# Changing a minibinder against an FG-GAP repeat protein

The target is an FG-GAP repeat protein from Owenweeksia hongkongensis, or possibly one domain of it.

Target sequence: MKLFKVSLLFISLTLFSCDNVEPTIYNKVLTHGEIGFNISTTPDGGAVKLTIAPFGLSVDNTPFIKNISGKVTNSEIGDMNGDGFPELLVYTKAGENNTGNVEAVFTNGGKSISLIYFRPTAEDSRISTGYNGLDEFKVIDNQLRQRFPIYENGKATGRTRQAMYSFENGEDMGIFKLENVSEY

The binder is a helical miniprotein of 69 residues.

Starting sequence: QQLVDSFARFFGRFLGDDGEEARAIIRKVAKEDEDDDDGGDDDAAIFRILRKALRRYKRARRLRRRQQQ

Folding the sequences together gives this model.
Amino acid sequence: MKLFKVSLLFISLTLFSCDNVEPTIYNKVLTHGEIGFNISTTPDGGAVKLTIAPFGLSVDNTPFIKNISGKVTNSEIGDMNGDGFPELLVYTKAGENNTGNVEAVFTNGGKSISLIYFRPTAEDSRISTGYNGLDEFKVIDNQLRQRFPIYENGKATGRTRQAMYSFENGEDMGIFKLENVSEY
Amino acid sequence: QQLVDSFARFFGRFLGDDGEEARAIIRKVAKEDEDDDDGGDDDAAIFRILRKALRRYKRARRLRRRQQQ
Repeated sequence: MKLFKVSLLFISLTLFSCDNVEPTIYNKVLTHGEIGFNISTTPDGGAVKLTIAPFGLSVDNTPFIKNISGKVTNSEIGDMNGDGFPELLVYTKAGENNTGNVEAVFTNGGKSISLIYFRPTAEDSRISTGYNGLDEFKVIDNQLRQRFPIYENGKATGRTRQAMYSFENGEDMGIFKLENVSEY
Repeated sequence: QQLVDSFARFFGRFLGDDGEEARAIIRKVAKEDEDDDDGGDDDAAIFRILRKALRRYKRARRLRRRQQQ
């Protein structure tokens, strides 16, 4: 009887652990005026499916769906180019070094969404020296601020690089343009 | 080149199974623009290449959808 009860407790603990060991689920609603986004993630095999579901757009509210290799850590909404309509920025981290990325859209004058390109930091020679992930992102004064520790010979130097980006849209897509780089 | 791979990953993850087609289009656009490129890797040049590639990719997709109807 005691042994049987202990076995049931082990099975229950295992089931609770399996039920409690869920992939990180991100779910957030952000609004700017009458326009908003439902941002969510669901597991998809070894990846994570990101869904950006707009609402309040006048022409097309079709969700944007993309598989990402890591996880969503945060998201922000704002009017980065001052046109009265929001951009949505979704921040991710992936891999052993927690390499940051930005998945972003703009709203085409309130009608539909289009993608904004963020250049991978490791591939941008203007800022990549000493880069080894651990990015932190935030919108400050309508610009995207990126901060990451600087490494040298595999060791953190104690210094931080900060990159500031402006959003520039075209007809079919946008880009984050590097405006300023500093170290402290 | 790193730009081609970066943009192919950007497109391919957004647009499903078209990764190989997207890479082929991006390589062609980047090669054509490389012959005219005086500015190197600045953001204006990158954005020009990406917009050209996106327009060409959308055209190719539209043609394929018509043939499937």

The site is mostly strands and loops, taking in the target's F64 and K66 and much of L115–R126 and G170–L178. The binder faces it with helices 1 and 3. All structures and binding effects here are computed, and none is measured.

Each trial alters the incumbent, the best design so far, and is compared with it.

## Trial 1: Q2P, F14Y, A44D

What follows from proline in the opening loop, tyrosine in helix 1 and aspartate in helix 3?

Prediction: Affinity is expected to stay about the same, so the starting design remains the incumbent. Proline gives up Q2's contact with target E123. Y14 keeps target L115 but loses F64. D44 forms a salt bridge with target K177 while sitting near the negative E168, so attraction and repulsion may cancel.

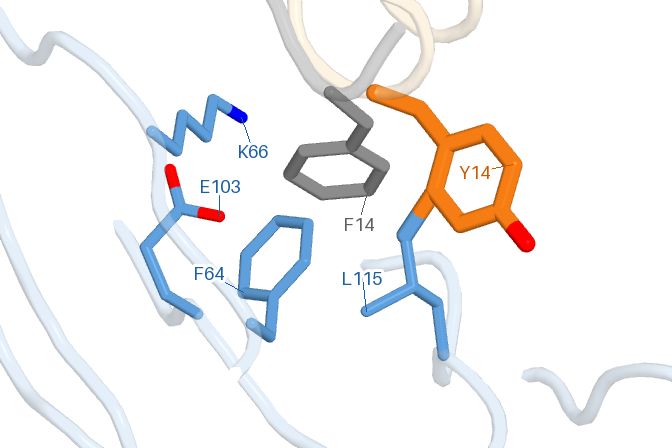
F14Y near target F64, K66 and L115, with the old side chain gray, the new one orange and target residues blue. Throughout, dashed lines are the polar contacts of just the one model drawn; the description keeps to bonds found in a majority of the models.

## Trial 2: Q2P, R9E

How does the same proline fare alongside a charge reversal in helix 1?

Prediction: The pair is predicted to destabilize the complex and is discarded. No reliable binding geometry emerges. R9 forms a salt bridge with target E123 in the incumbent, and glutamate would bring like charges together. Since Q2P appears in the neutral first trial, R9E is the likelier cause.

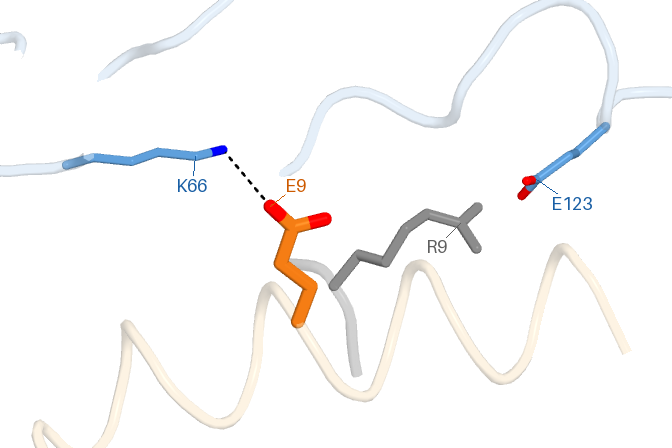
R9E with target K66 and E123.

## Trial 3: F14W, D43Y, R55K

What if helices 1 and 3 each gain a large ring, while an arginine becomes lysine?

Prediction: These changes are expected to reduce affinity sharply, and none is kept. The binder's placement becomes uncertain. Tryptophan may crowd F14's spot against target F64 and L115. Tyrosine removes the charge that pairs D43 with target R126, and may disturb its hydrogen bond to the L178 backbone. R55 only grazes target D172, making it a weaker suspect.

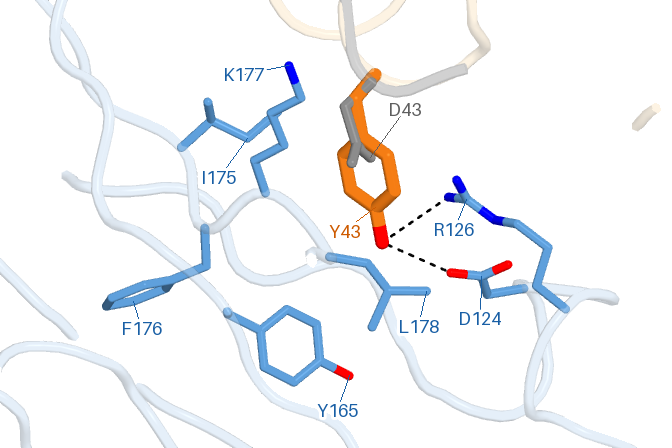
D43Y among target R126, K177 and L178.

## Trial 4: F14L, D41N, K58S

What happens with leucine in helix 1 and neutral residues in a loop and helix 3?

Prediction: The set is predicted to destabilize the complex greatly, and the incumbent stands. The model cannot place this binder with confidence. D41 and K58 only brush target R119 and D172, respectively, although both offer complementary charge. Leucine may cover target F64 and L115 less well than phenylalanine, but the effects cannot be separated.

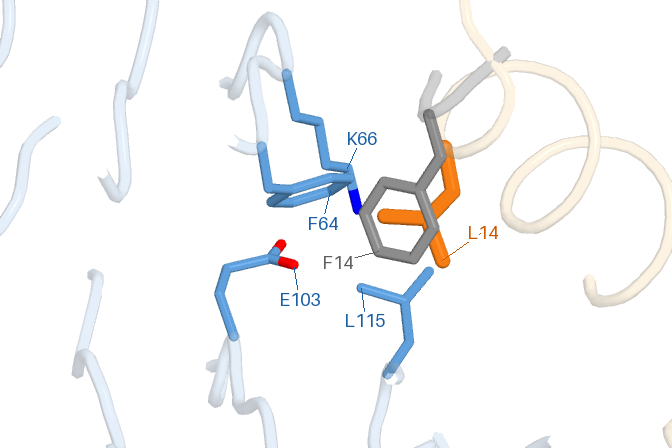
F14L beside target F64 and L115.

## Trial 5: F7M, F14Y, D42E

How do methionine and tyrosine in helix 1 combine with a longer acid in helix 3?

Prediction: Together they are expected to enhance affinity, and this design becomes the incumbent. Where D42 has no lasting contact, E42 forms salt bridges with target R119 and R126, despite nearby D124. Its extra methylene plausibly supplies the reach.

Y14 now touches target M173 as well as L115 and hydrogen-bonds to the D172 backbone. M7 gives up F7's contact with target M173 and just skims Y117. No change is isolated, and Y14 makes no such hydrogen bond in trial 1.

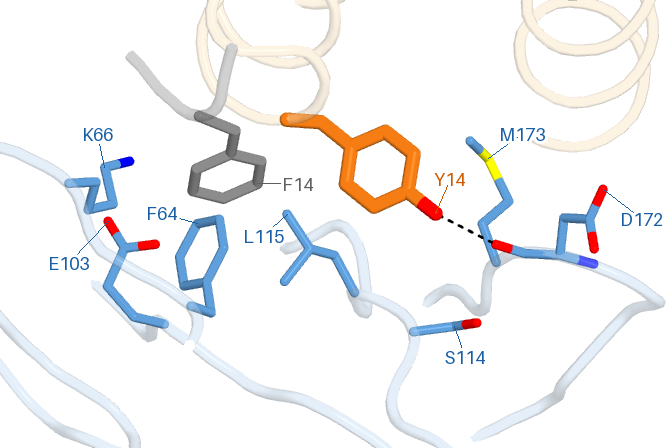
F14Y with target F64, L115, D172 and M173.

## Trial 6: F10T, R13Y, D43Y

What results from threonine and tyrosine in helix 1, plus tyrosine in helix 3?

Prediction: Reduced affinity is expected, so the changes are dropped. F10 spans target I116, Y117 and M173, whereas the small threonine reaches only Y117. Y13 trades target K66 for F64. Y43 makes broad contact and hydrogen-bonds to target D124, but the salt bridges from positions 42 and 43 to target R126 vanish. The added contacts apparently fail to repay these losses.

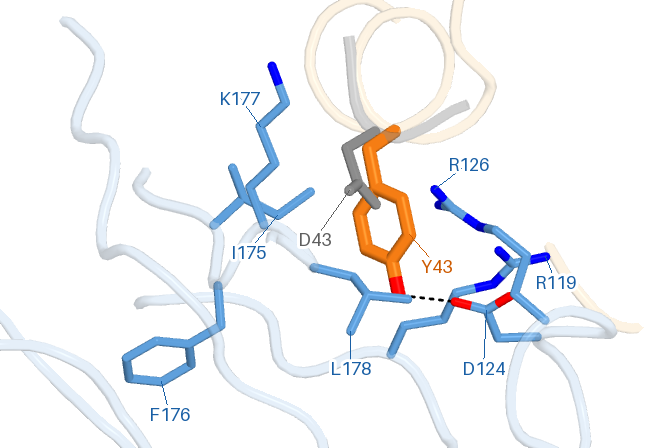
D43Y amid target R119, D124, R126, K177 and L178.

## Trial 7: F47L, L54Y, K58L

How does the binder respond to leucine, tyrosine and leucine along helix 3?

Prediction: Little change in affinity is expected, and the incumbent stays. L47 retains target N169 and M173–I175 while releasing E168 and G170. Y54 lies against target D172 and M173, as leucine does. L58 loses the salt bridge to target D172. Neither that bridge nor the ring at 47 seems essential, though new contacts elsewhere may compensate.

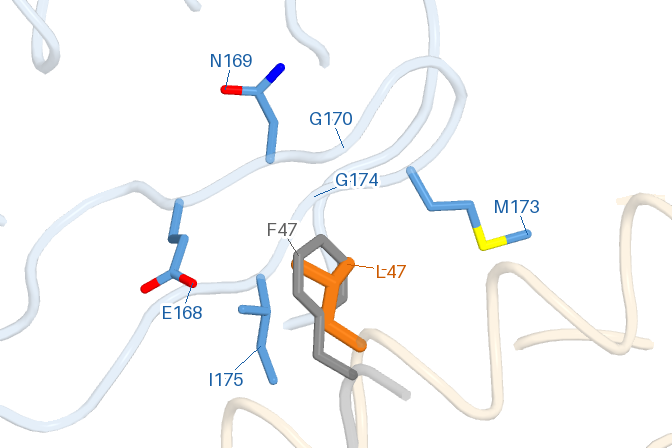
F47L along target E168–G170 and M173–I175.

## Trial 8: F47Y, L54E, K58R

What if those same positions take tyrosine, glutamate and arginine?

Prediction: This combination is predicted to destabilize the complex severely and is set aside. E54 puts negative charge beside target D172 and replaces a hydrophobic neighbor of M173, a plausible penalty. Y47 hydrogen-bonds to the target's G170 backbone but loses E168, N169 and G174. R58 preserves the salt bridge to target D172, so suspicion falls mainly on the other changes.

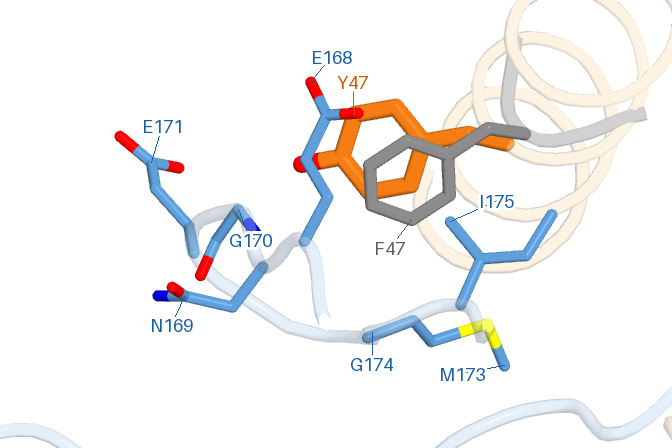
F47Y near target G170, M173 and I175.

## Trial 9: Y14F, D43I

What comes of restoring phenylalanine in helix 1 and placing isoleucine in helix 3?

Prediction: The changes are expected to reduce affinity greatly, and neither is carried forward. No dependable bound arrangement is found. F14 lacks the hydroxyl for bonding to the target's D172 backbone, but the starting design docks with phenylalanine there. That points toward I43, whose side chain can neither pair with target R126 nor hydrogen-bond to L178.

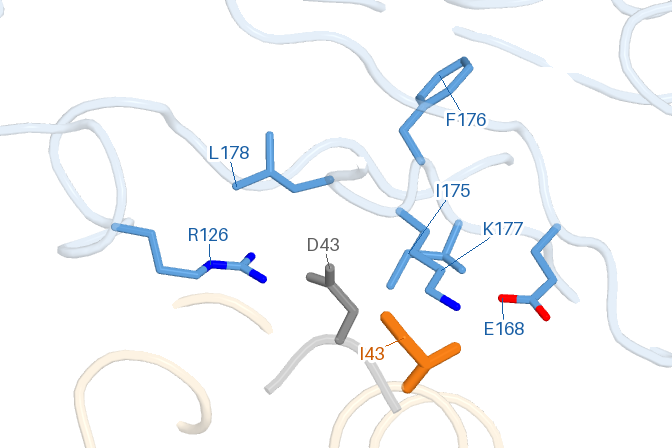
D43I beside target R126, K177 and L178.

## Trial 10: F10V, D43G

How do smaller residues in helices 1 and 3 fare?

Prediction: A large drop in affinity is expected, leaving the incumbent in place. The docking is again unreliable. Valine probably cannot cover target I116, Y117 and M173 as F10 does. Glycine removes the carboxylate facing target R126 and also tends to loosen helices. Either change could be responsible.

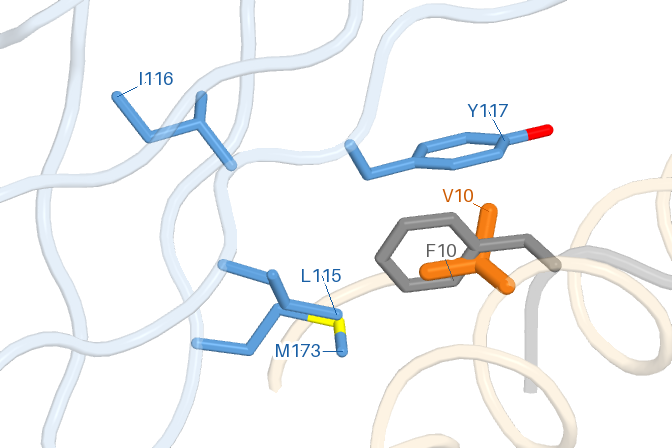
F10V with target L115, I116, Y117 and M173.

## Trial 11: Q2E, F10V, D43E

What if that valine comes with glutamates in the opening loop and helix 3?

Prediction: The trio is predicted to destabilize the complex strongly and is not adopted. Its position on the target is unresolved. E43 preserves the charge, but its length may misalign the contacts with target R126 and L178. E2 could repel target E123. With F10V also present, this trial cannot show whether glutamate suits position 43.

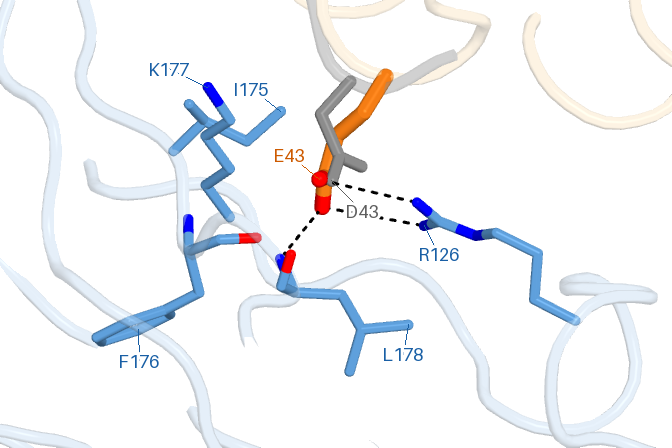
D43E near target R126, K177 and L178.

## Trial 12: R13N, R27E

What is the effect of replacing arginines in helices 1 and 2 with asparagine and glutamate?

Prediction: The pair is predicted to stabilize the complex, giving a new incumbent. R13 sits close to the similarly positive target K66, and N13 keeps that contact without the charge, probably easing repulsion. Binder F11 also gains contact with target M173. Position 27 has no steady target contact before or after, so any contribution from it would be indirect.

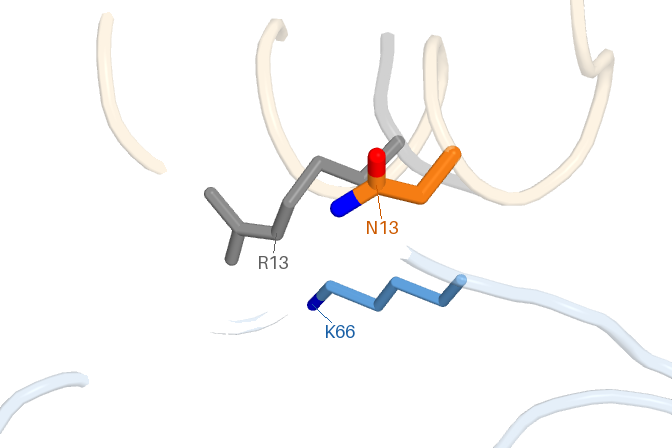
R13N next to target K66.

## Trial 13: K28E, K58R

What follows from a charge reversal in helix 2 and arginine in helix 3?

Prediction: Affinity is expected to be essentially unchanged, and the incumbent is retained. Position 28 stays clear of the target. R58 keeps the salt bridge to target D172 and adds some packing, while binder F11 loses target M173. This tolerance suggests that K58R is not the main problem in trial 8.

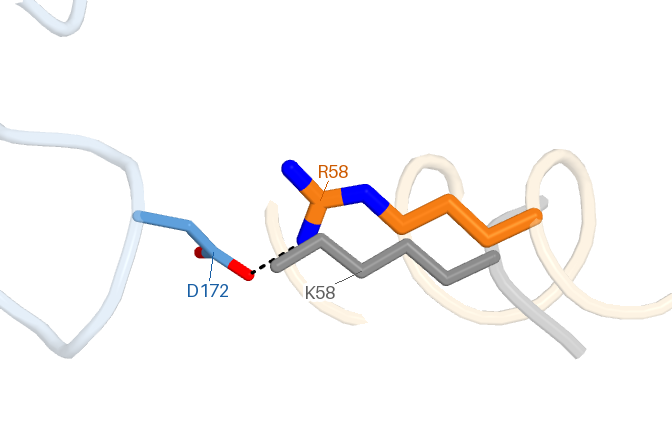
K58R with target D172.

## Trial 14: F10Y, E42D, L50V

How does an added hydroxyl in helix 1 combine with shorter side chains in helix 3?

Prediction: These changes are expected to reduce affinity steeply and are all discarded. F10 covers target L115, I116, Y117 and M173, but Y10 retains only Y117, perhaps because its hydroxyl fits this largely nonpolar patch poorly. D42 reaches target R119 but not R126, consistent with length mattering. V50 keeps target M173 and loses Y117. The cost may be shared.

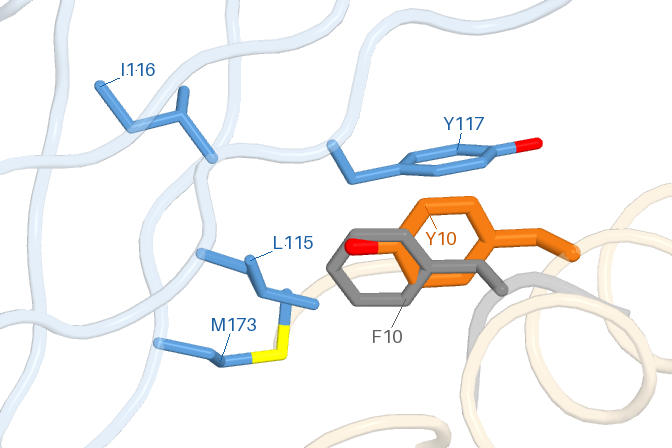
F10Y with target L115, I116, Y117 and M173.

## Trial 15: Q2M, F47M, R51K

What happens with methionines in the opening loop and helix 3, plus a swap of arginine for lysine?

Prediction: The set is predicted to stabilize the complex and becomes the incumbent. M2 leaves target E123 and brushes R119. M47 touches only target G174 and I175, and K51 remains marginal beside M173. Binder L3 now meets target E123 and S6 rests against Y117, but R9's salt bridge and Y14's hydrogen bond disappear. The contacts do not readily explain the gain.

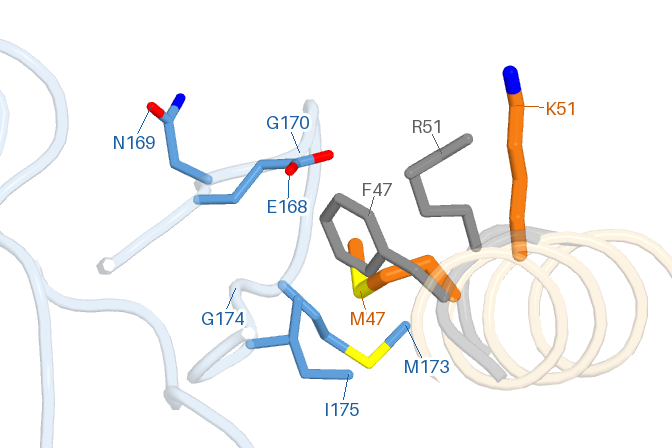
F47M and R51K near target G170, M173, G174 and I175.

## The resulting design

The best design overall comes from trial 15 and carries Q2M, F7M, R13N, F14Y, R27E, D42E, F47M and R51K. Its modelled interface is confident, and it is expected to bind far better than the start.

Final sequence: QMLVDSMARFFGNYLGDDGEEARAIIEKVAKEDEDDDDGGDEDAAIMRILKKALRRYKRARRLRRRQQQ

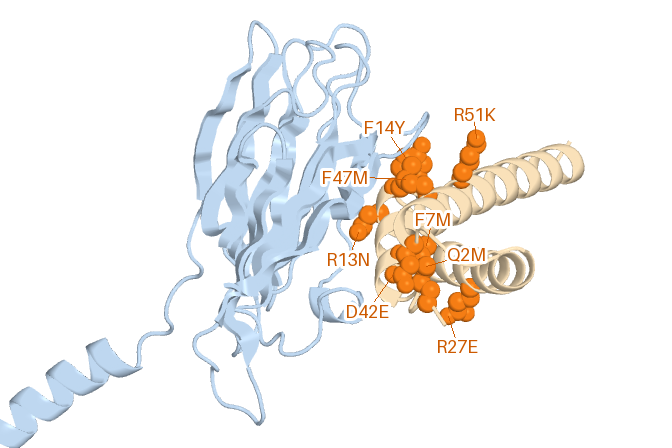
The final complex, with the target pale blue, the binder pale orange and side chains that differ from the start as orange spheres.

## What the target wants

The predictions favor hydrophobic cover over the target's L115–Y117 and M173–I175. Binder F10 is central, supported by Y14, I46, L50 and L54. Position 47 accepts phenylalanine, leucine or methionine.

They also favor acids facing the target's basic patch: a long E42 reaching R119 and R126, and D43 pairing with R126 and bonding to the L178 backbone. Near target K66, a neutral asparagine at binder position 13 appears preferable to arginine.

The predictions argue against replacing binder F10 or D43, shortening E42 or L50, and putting acids at positions 9 or 54, opposite target E123 and D172. Every trial combines changes, so these preferences remain inferences about individual positions.